Researcher: A tyrosine on one of the target's helices meets several parts of this 64-residue minibinder. The target is a Replication initiator A N-terminal domain-containing protein from Bacillota.

Target: MAYLSKLSDLDPSLMDADSEQIYIPKVLFEHNDFKGLTYKEILLYSFLLNRLREPLDFIQKGYDDNEDTYVHFKVEDLCELLNQSKTTVISLKKRLAQYGLIEEVKAGSHQPNRIYLTDKLVPYIKG

Starting binder: SIEYLAMAVFFNVPLKSGAYDKESAKFFDKAETGLEFLELMKEYLKKNHKELYEKAMRIVEELQ

In silico complex, binder last:
């Protein structure tokens, strides 16, 4: 499975640098394969996806030994943005992973988890 | 869809302006659907950030 390193990997028309607005993938609201996702899951995914616009600082975005890009997003920040409990945010991420949209990897003791944005949506957007 | 369009505008406009805050984030608890979330965001902006509400409405009308 391949992973996204920048938003233009998903759709070449998208800007890879900071933008006036957060990109929200239209296909997640409209395609039958994603009918099981709620608006909360779609917005959480959009926050994670748009973290790819951050510079490579190894705090918010980095790459691993395979040169695959990952992001960090503090659970408390997601809880605050969505006004949801930690348990709920974890459940929302699990649902996104079940749809193949993200992969979350434990990076070790006392380190934030790495979140990988998969290329799942590429064939849905490439038309 | 109407839900996508509403989310793309009524979430993004306040977020970029700094008007998305802890009060508006509470709508994730109040709303069961994205359409309910949209209506809460519209009401909040209309009452508390009227200029942003009008900006968001103009963008929605232009995209329709």
């Amino acid at each position: 499975m391949a992973y996204l390193s920048k938003l233009s990997d998903l759709d070449p028309s998208l800007m890879d640098a900071d933008s006036e607005q957060i990109y929200i993938p239209k296909v997640l609201f409209e395609h039958n394969d994603f009918k099981g996702l709620t608006y909360k899951e779609i917005l959480l995914y959009s926050f994670l996806l748009n973290r790819l616009r951050e510079p490579l600082d190894f705090i918010q975005k980095g790459y691993d030994d395979n040169e695959d890009t990952y992001v960090h997003f503090k659970v408390e920040d997601l809880c605050e943005l969505l006004n949801q409990s930690k348990t709920t945010v974890i459940s929302l991420k699990k649902r996104l992973a079940q749809y193949g949209l993200i992969e979350e990897v434990k990076a070790g003791s006392h380190q934030p988890n790495r979140i990988y944005l998969t290329d799942k949506l590429v064939p849905y957007i490439k038309g | 869809s109407i839900e996508y369009l509403a989310m793309a505008v009524f979430f993004n406009v306040p977020l970029k302006s700094g008007a998305y805050d802890k009060e508006s984030a509470k709508f994730f608890d109040k709303a069961e659907t994205g359409l309910e979330f949209l209506e809460l965001m519209k009401e909040y902006l209309k009452k508390n950030h009227k200029e942003l509400y009008e900006k968001a409405m103009r963008i929605v009308e232009e995209l329709q």

Modeller: That is target Y39, beside a hydrophobic patch of F29, L43 and F47. Every structure and outcome here is computed, with nothing measured in a lab.

Researcher: In the binder, are F to D at position 11 and D to R at position 29 expected to enhance or reduce affinity?

Modeller: Expected to reduce it. Binder F11 rests against target L43 and F47, and binder D29 hydrogen-bonds to target N83 and Q84. The variant cannot be placed reliably. Burying aspartate is probably costly, but either substitution could be responsible.

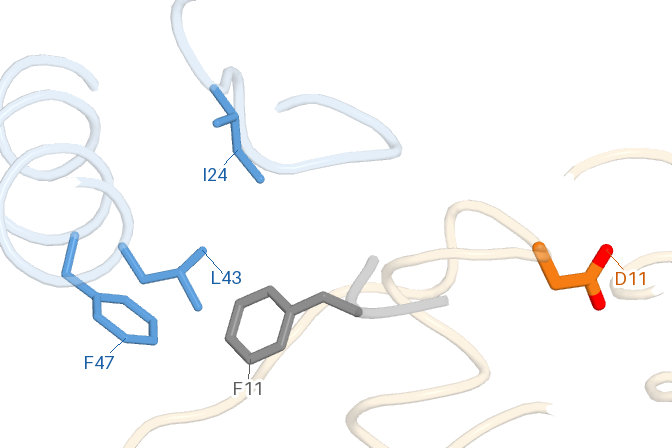
F to D at position 11, overlaid on the earlier pose, with the old side chain gray, the new orange, and target I24, L43 and F47 blue. Each close-up shows one of several predicted models, with close polar atoms joined by dashes; the text counts only contacts that most of the models share.

Researcher: Does it bind better with K to E at position 26?

Modeller: No, it is predicted to be far worse. The lysine only grazes target N83, which hardly explains why the variant has no dependable pose.

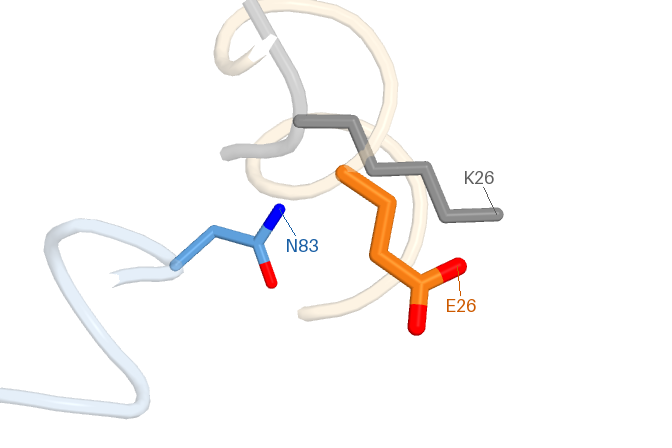
K to E at position 26, overlaid on the earlier pose near target N83.

Researcher: Is binding tighter or looser with Y to Q at position 20 and F to Y at position 37?

Modeller: Looser, as modelled. Binder Y20 packs against target L81 and hydrogen-bonds to its backbone, while binder F37 meets target Y39. The new pose is uncertain, and either aromatic contact may suffer.

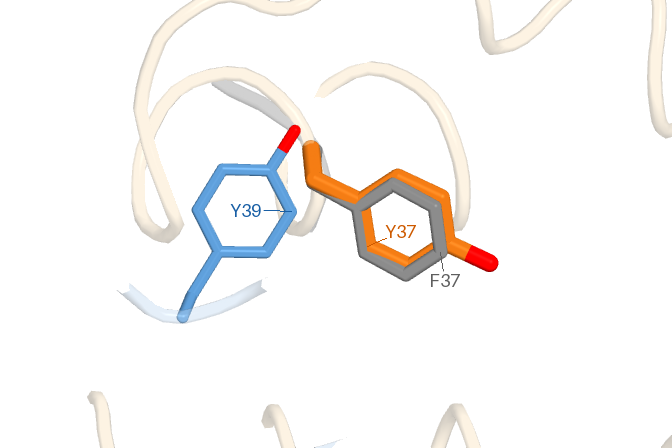
F to Y at position 37, overlaid on the earlier pose near target Y39.

Researcher: True or false: M to R at position 7 would outperform the current lead.

Modeller: False, it is predicted to fall far short. The methionine lies among target F29, Y39 and L43. Arginine yields no trustworthy pose, plausibly because this patch cannot accommodate its charge.

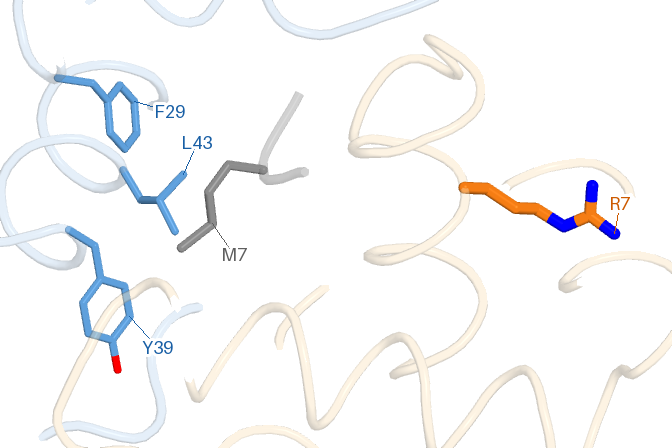
M to R at position 7, overlaid on the earlier pose with target F29, Y39 and L43.

Researcher: What is your estimate for E to I at position 3 with N to I at position 12?

Modeller: Expected to impair binding greatly. Binder E3 touches target F29, and binder N12 contacts target Q21 and hydrogen-bonds to the I22 backbone. Isoleucine's side chain cannot make that bond, which may contribute, though the variant's placement is unresolved.

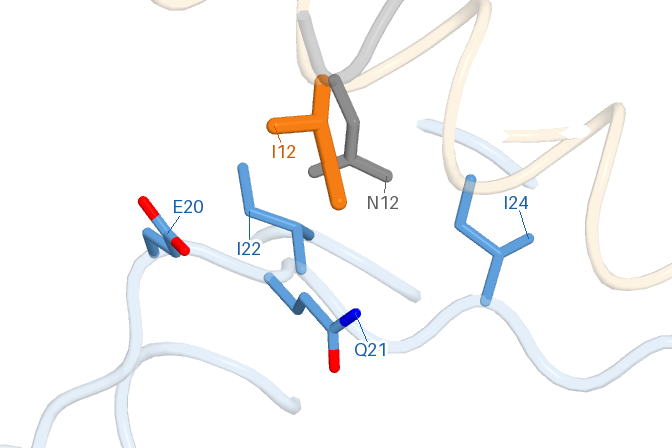
N to I at position 12, with target E20, Q21, I22 and I24.

Researcher: Should M to F at position 7 with A to V at position 8 raise or lower affinity?

Modeller: Expected to raise it, making this the current lead. Phenylalanine keeps methionine's partners, while valine packs against target I24, which alanine scarcely reaches. Binder S1 and Y4 gain hydrogen bonds, though other contacts go, including a salt bridge to target D18. Together, the pair may fill the hydrophobic surface better.

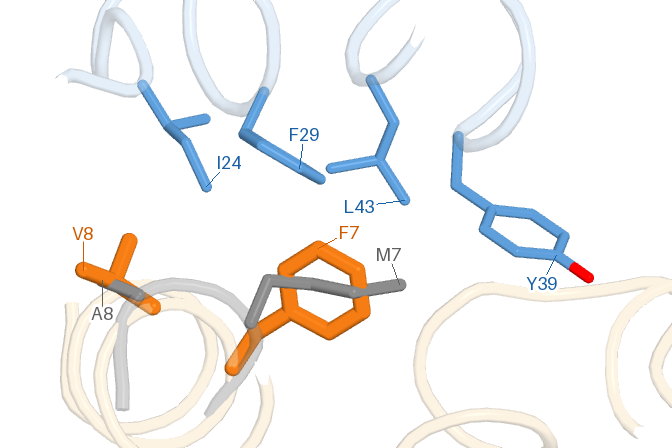
M to F at position 7 and A to V at position 8, with target I24, F29, Y39 and L43.

Researcher: Is binding better with F to L at both positions 28 and 37?

Modeller: No, far worse in the prediction. In the starting design, both rings contact target Y39, and binder F28 also reaches target K40, L43 and L82. The leucines give no reliable pose, perhaps because they cover less surface.

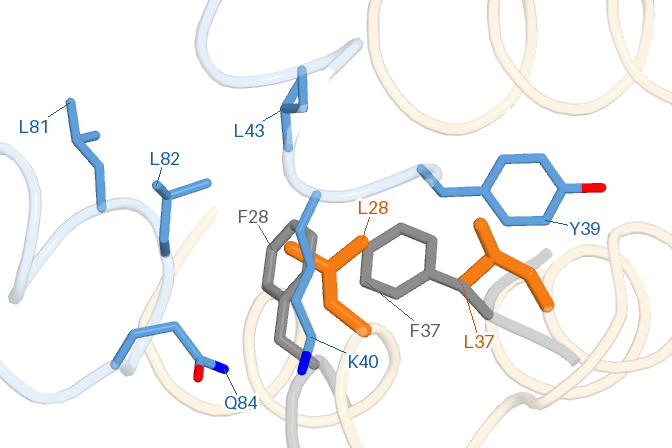
F to L at positions 28 and 37, with target Y39, K40, L43 and L82.

Researcher: Tighter or looser with K to E at position 26 and K to P at position 50?

Modeller: Predicted to be far tighter, and both carry forward. Position 26 loses its glancing touch on target N83, and neither new residue contacts the target steadily, so contacts don't explain the gain. The same glutamate fares badly alone in the starting design; the proline or the changed background could make the difference.

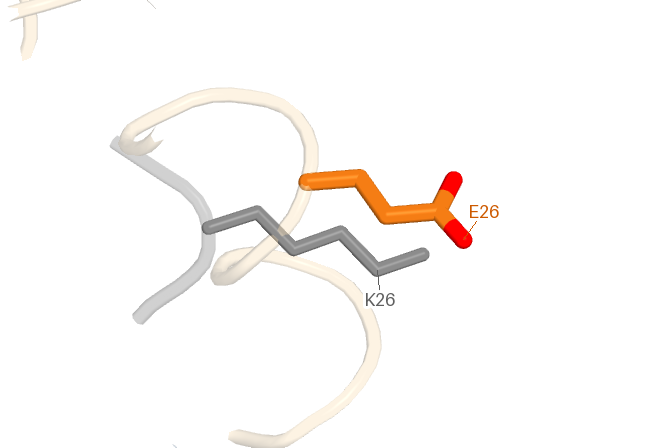
K to E at position 26, with the old binder overlaid on the new pose and no target residue close enough to draw.

Researcher: True or false: P to M at position 14 would beat the current lead.

Modeller: True, as computed, and it takes over. Neither residue holds a target contact, but binder L15 gains packing against target F47, and binder Y20 gains packing and a hydrogen bond with target L82. Removing proline may relax the first helix.

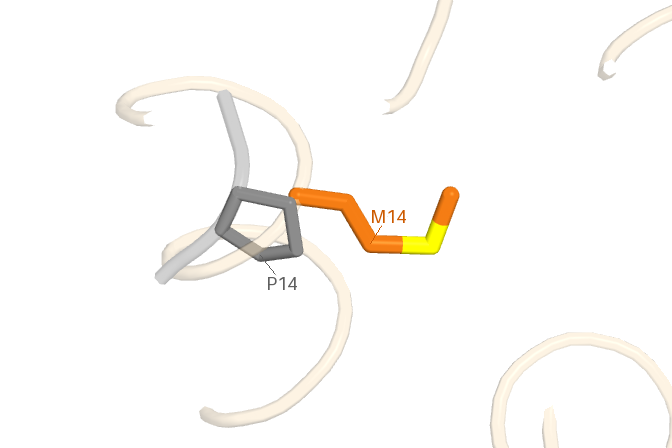
P to M at position 14, with no target residue close enough to draw.

Researcher: Would D to P at position 21 with E to S at position 32 enhance or reduce affinity?

Modeller: Expected to reduce it. Proline trades a faint contact with target N83 for packing against L81, while position 32 loses its backbone hydrogen bond to target Y39. Both sit in binder loops, which may shift unfavorably.

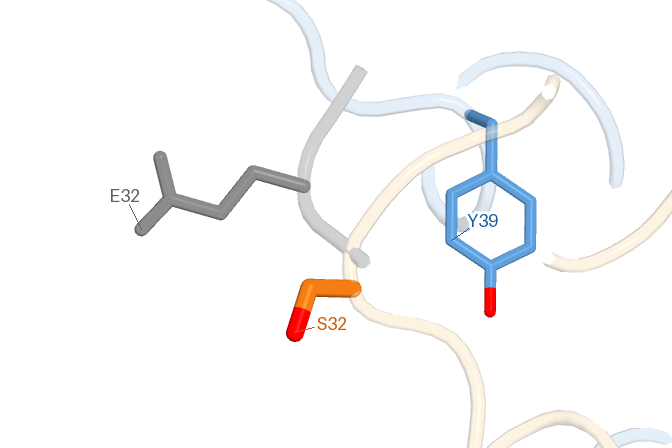
E to S at position 32, with target Y39.

Researcher: Does it bind better with A to F at position 31 and L to S at position 35?

Modeller: No, modelled binding is far worse. Alanine sits against target Y39 and leucine against target F29, and both contacts fade. The ring may be too bulky for that loop, or serine too short.

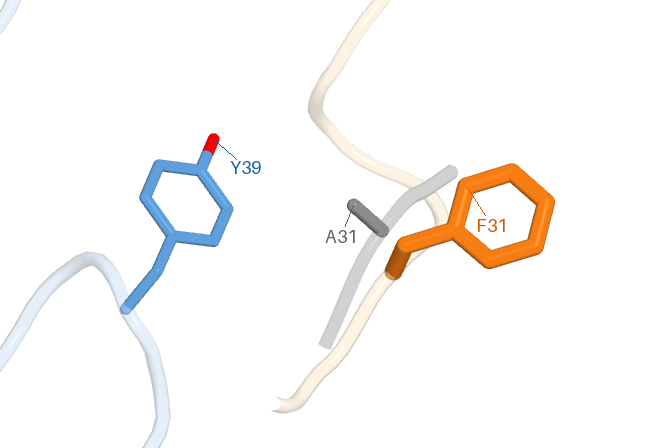
A to F at position 31, with target Y39.

Researcher: Tighter or looser with D to E at position 29 and F to Q at position 37?

Modeller: Looser, by prediction. Glutamate preserves the salt bridge to target K40, while glutamine keeps target Y39 but loses L43. That lost hydrophobic contact is a plausible cause.

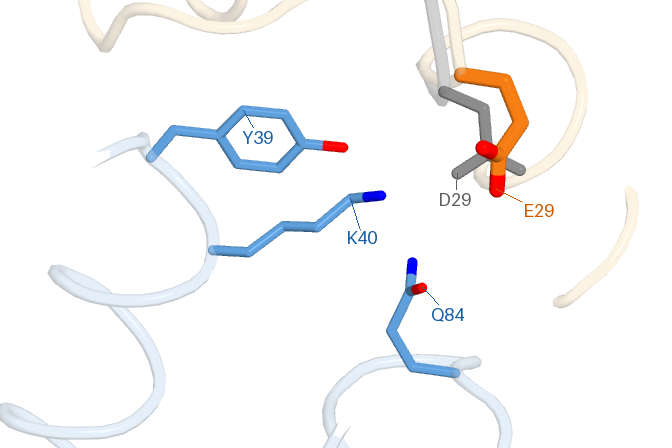
D to E at position 29, with target Y39, K40 and Q84.

Researcher: True or false: F to I at position 11 would outperform the current lead.

Modeller: False, a tie is predicted, so phenylalanine stays. Isoleucine retains target L43 but misses F47, suggesting that a smaller hydrophobic side chain suffices.

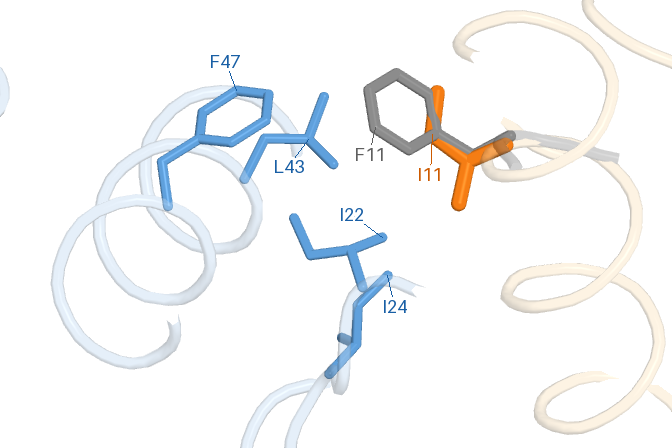
F to I at position 11, with target I22, I24, L43 and F47.

Researcher: What is your estimate for E to K at position 32 with L to E at position 35?

Modeller: Expected to maintain binding, and neither is kept. The hydrogen bond to target Y39 survives charge reversal, presumably because it joins backbones. Glutamate, like leucine, leans on target F29.

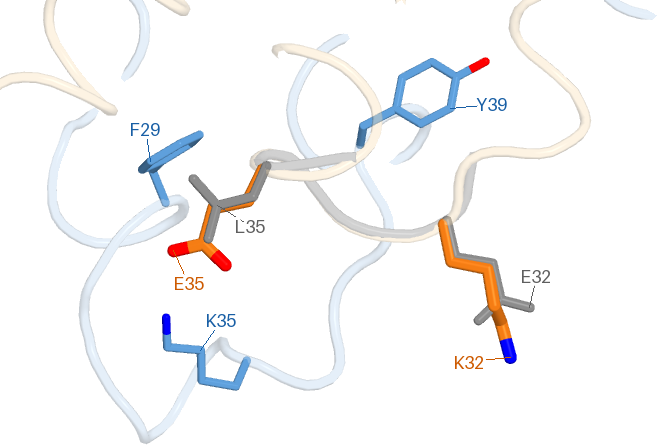
E to K at position 32 and L to E at position 35, with target F29, K35 and Y39.

Researcher: Do D to E at position 29 and G to P at position 34 enhance or reduce affinity?

Modeller: Expected to do neither, so the current lead stands. Glutamate keeps target K40 and adds a hydrogen bond to Q84. Proline packs against target F29 and I42, where glycine offers little. The added contacts bring no net benefit in this step.

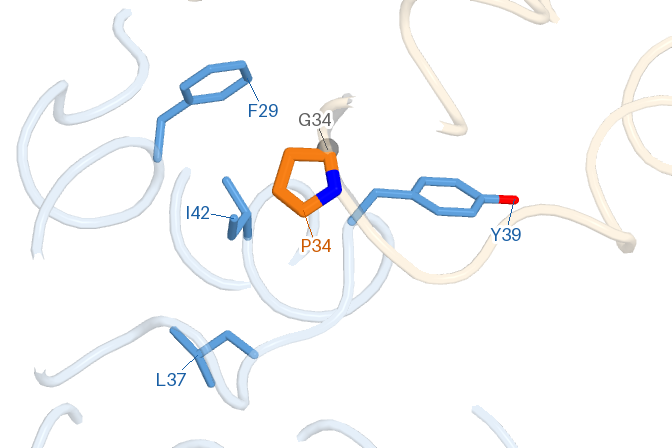
G to P at position 34, with target F29, L37, Y39 and I42.

Researcher: Is binding better with F to Y at both positions 7 and 37?

Modeller: No, it is computed to be far worse. Position 7 still meets target I24, F29 and L43, and position 37 target Y39 and L43, so the contacts don't explain it. Burying one or both hydroxyls may be costly.

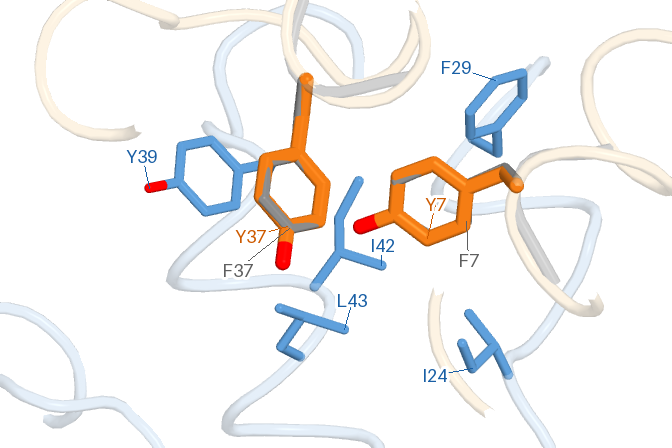
F to Y at positions 7 and 37, with target I24, F29, Y39, I42 and L43.

Researcher: Tighter or looser with L to F at position 15 and G to S at position 34?

Modeller: Neither; predicted affinity matches the current lead, which stays. Phenylalanine keeps target F47 and adds I22 and L81, and serine firms up glycine's faint contact with target F29, without evident gain.

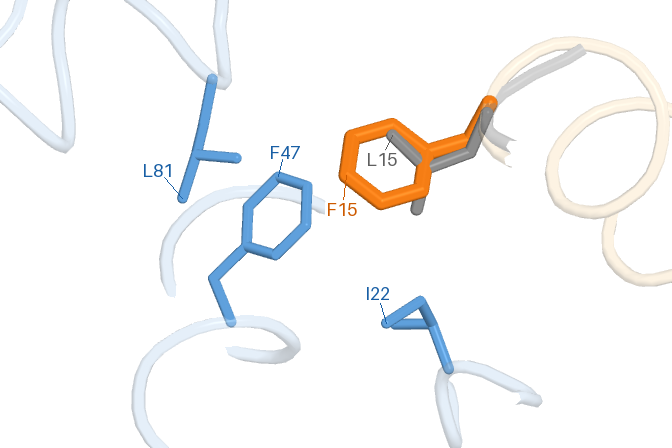
L to F at position 15, with target I22, F47 and L81.

Researcher: Which design is best overall?

Modeller: The one carrying F7, V8, M14, E26 and P50, predicted to bind far better than the start.

Final binder: SIEYLAFVVFFNVMLKSGAYDKESAEFFDKAETGLEFLELMKEYLKKNHPELYEKAMRIVEELQ

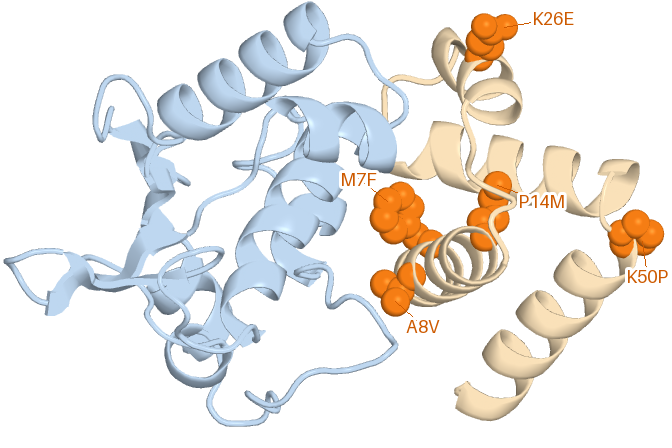
The final complex, with the target pale blue, the binder pale orange, and side chains differing from the start as orange spheres.

Researcher: What does this target want from a binder?

Modeller: The predictions favor hydrophobic cover over target I24, F29, Y39, L43 and F47: phenylalanine at binder position 7 with valine at 8, phenylalanine or isoleucine at 11, and phenylalanines retained at 28 and 37. Around these, favored designs keep binder N12 bonded to the target backbone, an acid at 29 facing target K40, and the backbone at 32 paired with target Y39. Away from the interface, they favor methionine over proline at 14, and E26 together with P50.

They disfavor arginine at 7 and, from paired substitutions only, aspartate at 11, tyrosines at 7 and 37, glutamine at 37, and bulk at 31. Extra contacts at the rim do not reliably improve predicted binding.